# Mutating an antibody Fv against a PemK/MazF family toxin

The target was a PemK/MazF family toxin, or possibly one domain of it, from a type II toxin-antitoxin system of an unclassified Sphingomonas.

Target sequence: MIVVGVSKRAAAQKPRPFLVVQSDVFSDHATISLCPLTSVMSDTNLFRVSLEASPETGLDRDSEIQVDKLETLDRNEIVKIIGTIPITTMTRVDDALRRWLEL

Starting Fv: VH: EVQLVESGGGLVQPGRSLRLSCTTSGFEFSDYHMSWFRQAPGKGLEWVGFIRTKSQSSTAEYAAFVKGRFTISRDDSRSIAYLQMTSLKPEDTAVYYCSRREQYFHYYMYWGQGTLVTVSS VL: DILMTQTPLSLSVTPGQPASISCKSSQSLLNKYGNTKLYWYLQKPGQSPQLLIYEASNRASGVPERFSGSGSGTDFTLKIRRVEAEDVGVYYCMQQLQFPLTFGQGTKVEIK

Predicted starting complex, target first:
Amino acid sequence: MIVVGVSKRAAAQKPRPFLVVQSDVFSDHATISLCPLTSVMSDTNLFRVSLEASPETGLDRDSEIQVDKLETLDRNEIVKIIGTIPITTMTRVDDALRRWLEL
Amino acid sequence: EVQLVESGGGLVQPGRSLRLSCTTSGFEFSDYHMSWFRQAPGKGLEWVGFIRTKSQSSTAEYAAFVKGRFTISRDDSRSIAYLQMTSLKPEDTAVYYCSRREQYFHYYMYWGQGTLVTVSS
Amino acid sequence: DILMTQTPLSLSVTPGQPASISCKSSQSLLNKYGNTKLYWYLQKPGQSPQLLIYEASNRASGVPERFSGSGSGTDFTLKIRRVEAEDVGVYYCMQQLQFPLTFGQGTKVEIK
């Protein structure tokens, strides 16, 4: 699930897209675990997963999921849900998370 | 500063063609989908069509009244969107506006001043 | 196509009094993510449209607090708590759930 959030800890408080990586079983939890998205492409980063813009993702420009920048927002910092990602992309994110967390 | 300026309007005879331009500045044009809207004199707003970013293959959507007569295109290198109108009819007489679709929220906040197209014999 | 119906089509208001505009859609504007794709625009005389409310109830940046939007599903309301002279113009609701994007007929607000 791709959401737009505003971190109250960030100085600019600019709306940004995130991929929710927290299990849906815990969807009523006060905090949400997510990976930020960026349109600034990396040449070499093992913990970035490519994501194409599409109506399904709600993204207007191609992005990368920054798995190594896993973070937590309060539920009230989530503004809206804008889309979803393909299952195959989610599998790549899962694999990258396991590598990042050494699980 | 975000700016959009429509141009190319004027008086044309029915059946003729006209190309409108939406010249933009103050933002990265290639990051935004664009819509065209119109408003006939004394009437309400009407959506004309929409063009996606290059990342989504610059595909376009049109209102039914267009019926293949209008084509929306974009030139990302010049930061310009176009509305090519052909087979113009008197009912196409309107002020034409362009607006960018905002990222994520997808609403239309910034609009040009509009350009008047008059189709009359 | 989603039909958008506004009432009233014209409204004459004493300054400082409230105003209320209704917009009804021919089908629900709730998308699968829980976002209500209903938007309110104001077009002041001689100007381009300006966004007032997005997704039924959220004020756009710079919009005064006297404007509020409410509603869900198919029935929506724009309220102006205390009308000011600068609020004169035509108010439009618009849906963005699906193409074609469609507007209500507009509500002209005047000061009497």

The site included strand residues V4, P17 and V79 to G83, together with the loop residues around P15, A53 and D60. Binder residues carry H: or L: for the heavy or light chain, target residues have no prefix, and numbering is sequential along each chain. All structures and binding effects were computed, not measured. Each candidate was made from and compared with the parent, the best design up to that point.

## H:Y104F

With H:Y104F, the complex was predicted to form about as readily as the parent's. This CDR-H3 ring rested against V4 and P17 in both designs, and phenylalanine added a backbone hydrogen bond to K80. The tyrosine hydroxyl therefore seemed dispensable. The parent was retained.

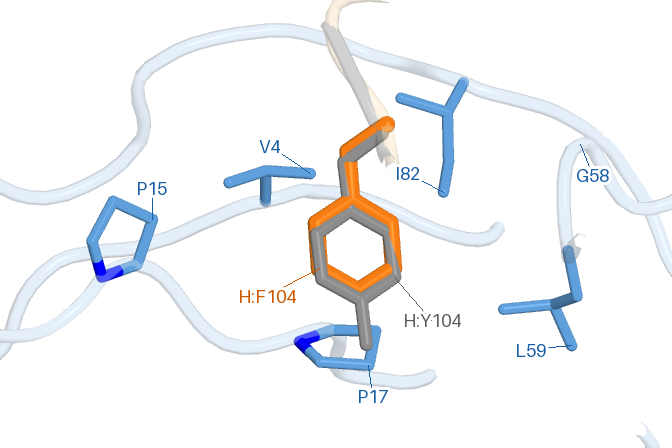
H:Y104F near V4, P15, P17 and I82, with the old side chain gray, the new one orange and target residues blue. Throughout, dashed lines are the polar contacts of just the one model drawn; only those that persist from model to model count as bonds in the text.

## L:E55Q

After L:E55Q, predicted binding deteriorated sharply, and no reliable complex could be modelled. The CDR-L2 glutamate had formed a salt bridge with K80. Glutamine is similar in size but neutral, so the charge was probably what mattered. The mutation was discarded.

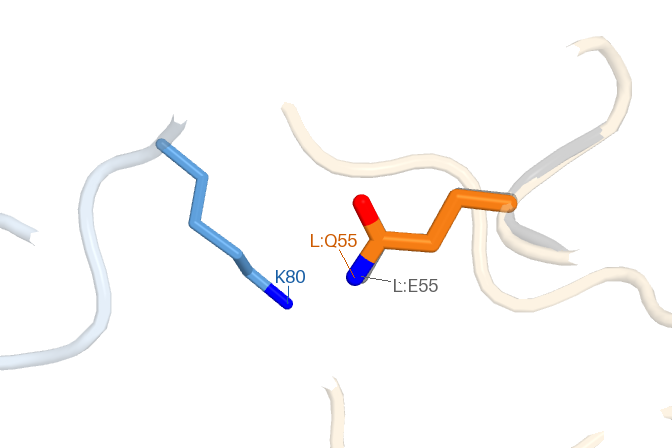
L:E55Q beside K80, overlaid on the parent's pose.

## H:R101H/H:F105E

In the H:R101H/H:F105E variant, the computed interaction was greatly weakened and the binding arrangement became uncertain. In CDR-H3, H:R101 had paired with D60, while H:F105 lay against V4, P15, V79 and K80. Histidine is shorter than arginine and mostly neutral, and glutamate brings charge to a largely nonpolar patch. Either could have been responsible, and neither was kept.

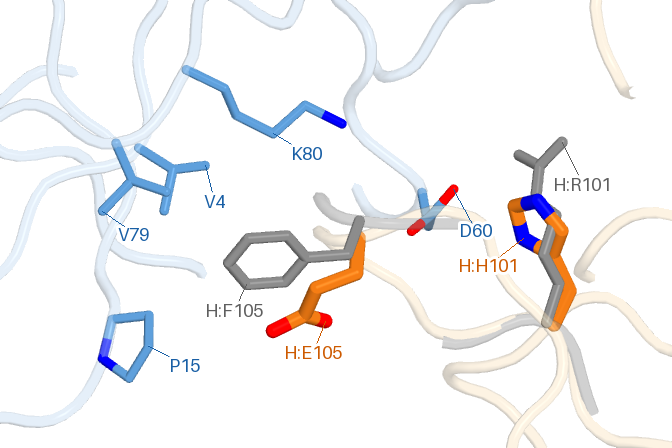
H:R101H/H:F105E with V4, P15, D60, V79 and K80, overlaid on the parent's pose.

## H:S55D

With H:S55D, the complex was predicted to form more readily. The CDR-H2 serine had only grazed the target. Aspartate nestled against R61 and D62, making a salt bridge to R61 and a hydrogen bond to the D62 backbone. H:S30 and H:T53 also gained contacts on this loop, while H:Q103 left D60. The gains apparently outweighed repulsion from the acidic D62, and this candidate became the parent.

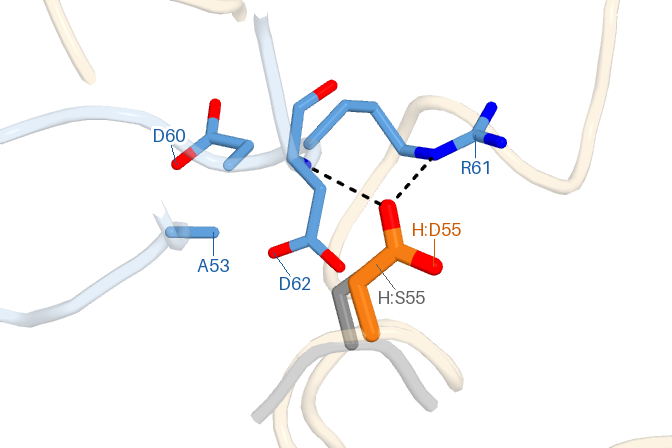
H:S55D with A53, D60, R61 and D62.

## H:D31E/H:Y104D

Predicted binding fell steeply after H:D31E/H:Y104D, leaving no dependable model of the complex. Lengthening H:D31 in CDR-H1 might have disturbed its salt bridge with R61, while H:Y104D replaced the ring against V4 and P17 with a small charged group. This candidate could not separate the two effects and was dropped.

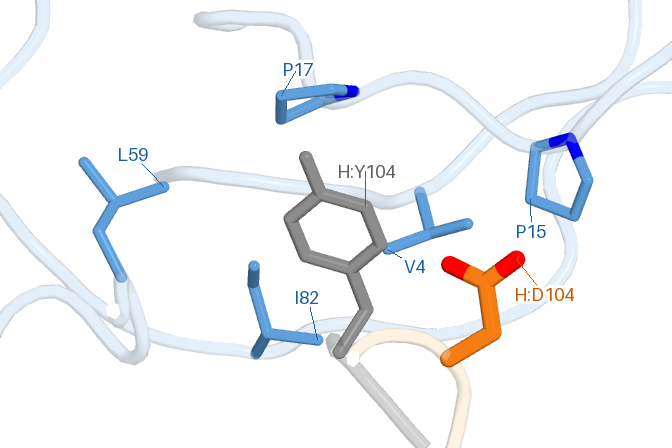
H:Y104D near V4, P15, P17 and I82, overlaid on the parent's pose.

## H:D31Q/L:E55Q

The H:D31Q/L:E55Q variant had a far weaker computed interaction and no well-defined pose. It neutralized the partners of both R61 and K80. Since L:E55Q alone had already been very damaging, the result said little about H:D31. The parent stood.

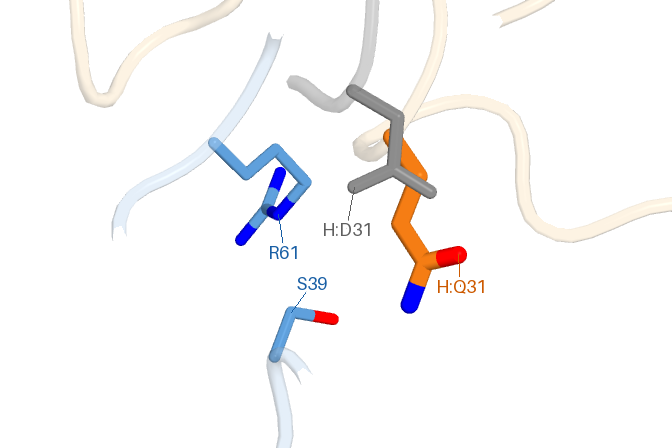
H:D31Q with S39 and R61.

## H:D55S/H:F105L

With H:D55S/H:F105L, the complex was expected to form much less readily. Restoring serine gave up the salt bridge to R61 and the hydrogen bond to D62. Leucine still reached P15 and K80 but missed V4 and V79. The reversion undid an earlier gain, and the smaller side chain may have added to the cost. Both were rejected.

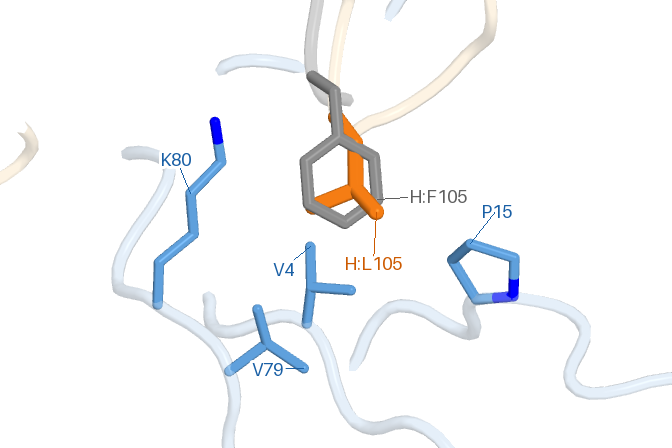
H:F105L with V4, P15, V79 and K80.

## H:Q56Y/L:K37L

Predicted binding improved after H:Q56Y/L:K37L. In CDR-H2, glutamine had touched A53 and hydrogen-bonded to the L59 backbone. Tyrosine kept both contacts, extended across S54, P55 and D60, and added a hydrogen bond to the S54 backbone. On the light chain, leucine made no lasting target contact but removed a positive charge near K80. H:Y104 also gained a backbone hydrogen bond to K80, although a few contacts elsewhere were lost. Broader packing, reduced repulsion or both could explain the improvement, and the pair was carried forward.

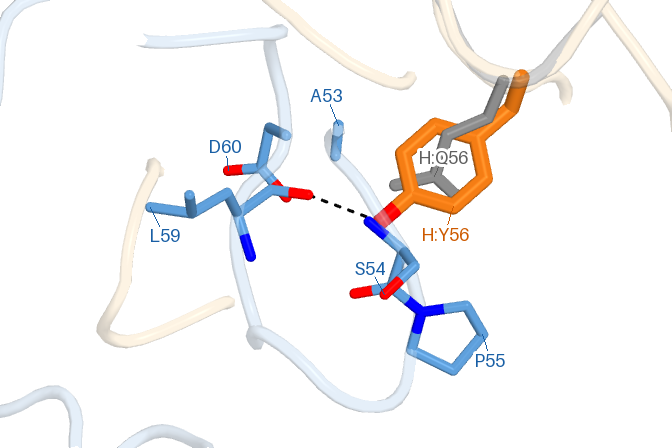
H:Q56Y with A53, S54, P55, L59 and D60.

## H:Y104D

In the H:Y104D variant, the computed interaction was severely weakened, with no trustworthy pose. Aspartate alone was thus sufficient for a large loss in this parent. A short, charged side chain was presumably a poor replacement for the ring covering the nonpolar V4 and P17, and tyrosine stayed.

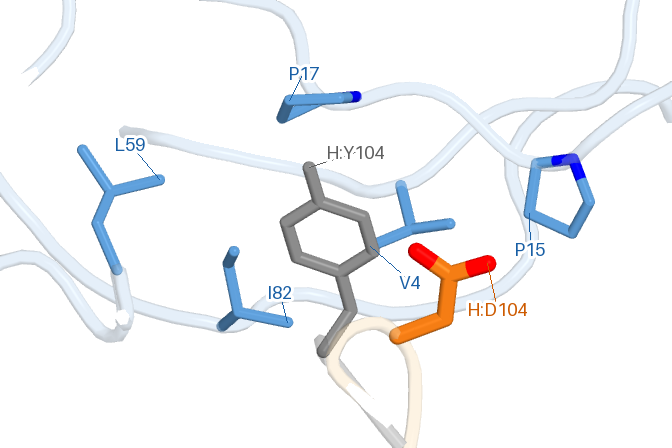
H:Y104D near V4, P17, L59 and I82, overlaid on the parent's pose.

## H:H33A

With H:H33A, the complex was predicted to form about as readily as before. The CDR-H1 histidine had touched and hydrogen-bonded to D60, whereas alanine made no persistent contact. A new hydrogen bond from the H:Y104 backbone to D60 may have compensated. Evidently a visible contact could be expendable, but with no clear gain the parent was retained.

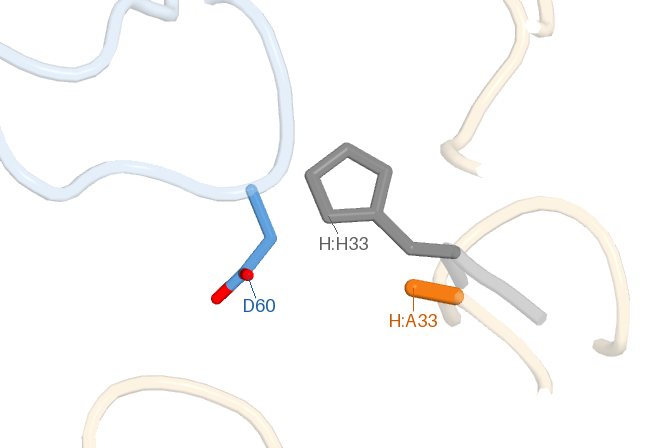
H:H33A beside D60.

## H:Y104Q

Predicted binding deteriorated markedly after H:Y104Q. Glutamine kept contact with V4 but lost P17, while its backbone hydrogen-bonded to D60 as well as K80. Elsewhere, H:H33 lost D60 and H:Y56 lost P55. Even an uncharged polar side chain seemed unable to replace the ring, and it was discarded.

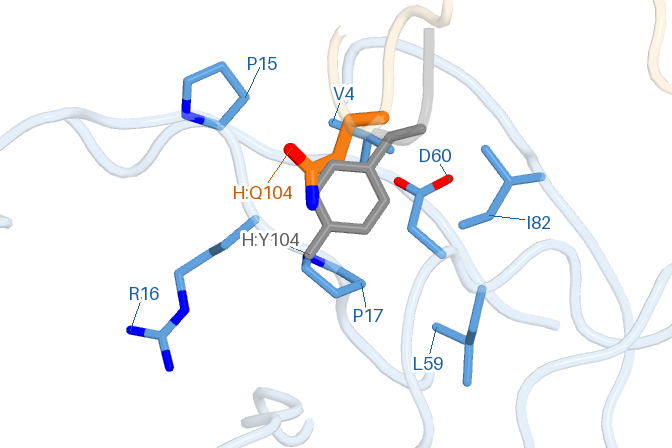
H:Y104Q with V4, P15, P17, D60 and I82.

## H:D55I/L:N35P

In the H:D55I/L:N35P variant, the computed interaction was much weaker and the Fv could not be placed reliably. Isoleucine could not reproduce the salt bridge to R61. In CDR-L1, proline removed the asparagine that had hydrogen-bonded to the I81 backbone, and may also have distorted the loop. Their separate costs remained unknown, and neither was kept.

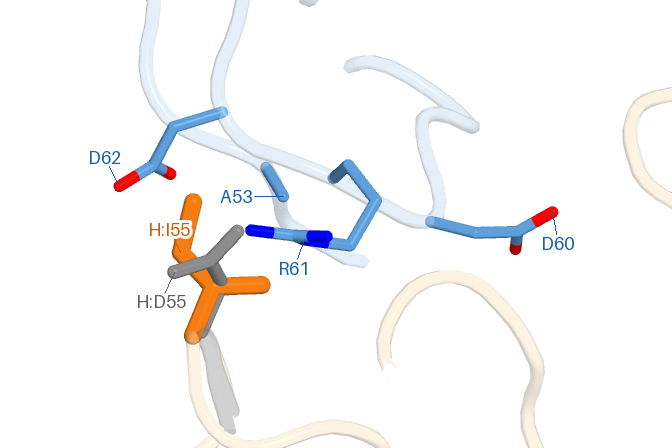
H:D55I with A53, D60, R61 and D62, overlaid on the parent's pose.

## H:Y104P

With H:Y104P, the complex was expected to form far less readily. Proline touched V4 and P15 but lost P17 and the backbone hydrogen bond to K80. It is small, lacks an amide hydrogen and restricts the backbone. Together with the other substitutions here, this suggested a need for a broad aromatic ring rather than just any nonpolar group. Tyrosine again stayed.

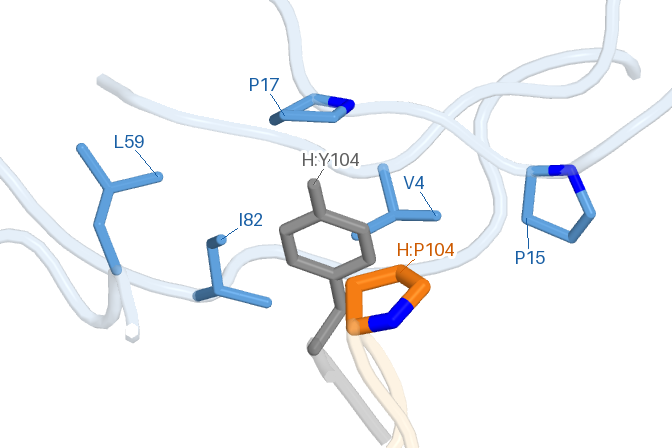
H:Y104P with V4, P15, P17, L59 and I82.

## H:T53Y

Predicted binding dropped heavily after H:T53Y, and no convincing complex emerged. The CDR-H2 threonine had hydrogen-bonded to the D60 backbone while lying against R61. The much larger tyrosine probably could not fit so close to the target loop, and it was rejected.

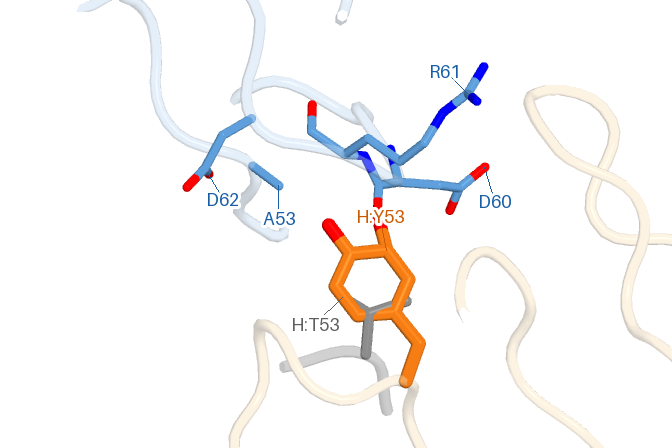
H:T53Y with A53, D60, R61 and D62.

## H:Y107S

In the H:Y107S variant, the computed interaction was strengthened. Neither residue at this CDR-H3 position made steady contact with the target. L:N35 gained contact with K80, while H:F105 lost V4 and H:H106 lost its hydrogen bond to D60. These changes did not explain the improvement, although an indirect effect on loop shape was possible. This candidate became the parent.

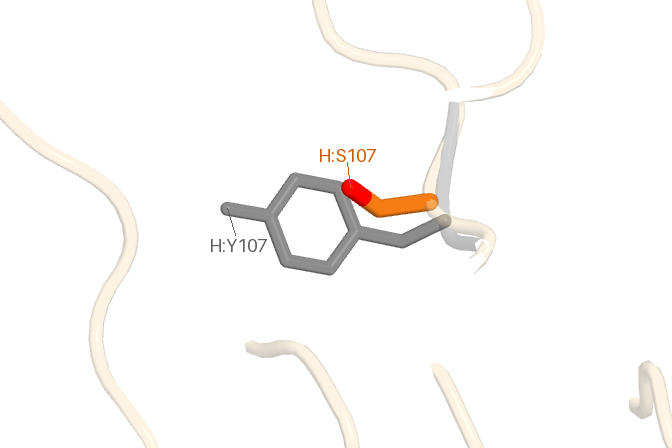
H:Y107S, with no target residue close enough to be drawn.

## H:H33S/H:H106G

With H:H33S/H:H106G, the complex was predicted to form much less readily. Serine only brushed D60, losing the hydrogen bond made by H:H33, and glycine removed the faint contact of H:H106 with the same residue. The earlier tolerance of H:H33A hinted at a role for H:H106G, perhaps through a more flexible CDR-H3, but neither mutation was tested alone. The parent was retained.

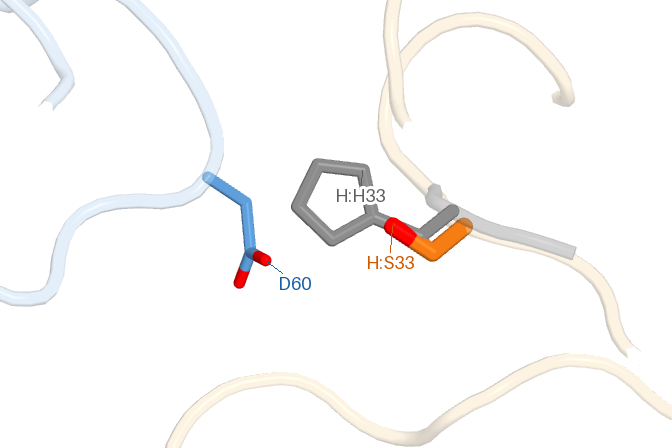
H:H33S beside D60.

## The final design

The best design carried H:S55D/H:Q56Y/H:Y107S/L:K37L. Its predicted binding was far better than that of the starting Fv, and its interface was modelled with confidence.

Final Fv: VH: EVQLVESGGGLVQPGRSLRLSCTTSGFEFSDYHMSWFRQAPGKGLEWVGFIRTKDYSSTAEYAAFVKGRFTISRDDSRSIAYLQMTSLKPEDTAVYYCSRREQYFHSYMYWGQGTLVTVSS VL: DILMTQTPLSLSVTPGQPASISCKSSQSLLNKYGNTLLYWYLQKPGQSPQLLIYEASNRASGVPERFSGSGSGTDFTLKIRRVEAEDVGVYYCMQQLQFPLTFGQGTKVEIK

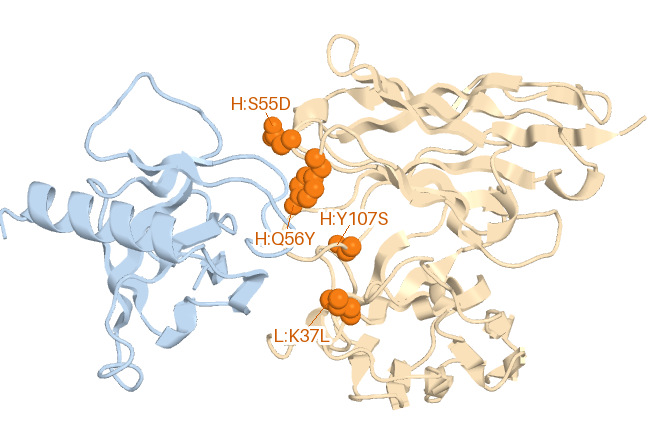
The final complex, with the target pale blue, the binder pale orange and side chains that differ from the start as orange spheres.

## What the predictions favored

The clearest preferences were for an aromatic ring at H:104, against V4 and P17, and a negative charge at L:55, opposite K80. At the loop bearing D60, R61 and D62, the predictions favored aspartate at H:55 and the compact threonine at H:53. Serine was preferred to tyrosine at H:107 for unclear reasons, and tyrosine at H:56 with leucine at L:37 was favored as a pair.

H:D31 and H:R101 supplied further salt bridges, H:F105 covered P15, V79 and K80, and L:N35 bonded to the I81 backbone. These and H:H106 appeared worth keeping, although each was changed only in combination. H:H33, by contrast, tolerated alanine.

The predictions argued against neutralizing L:E55, adding bulk at H:53, or replacing the H:104 ring with a charged residue, a polar amide or proline.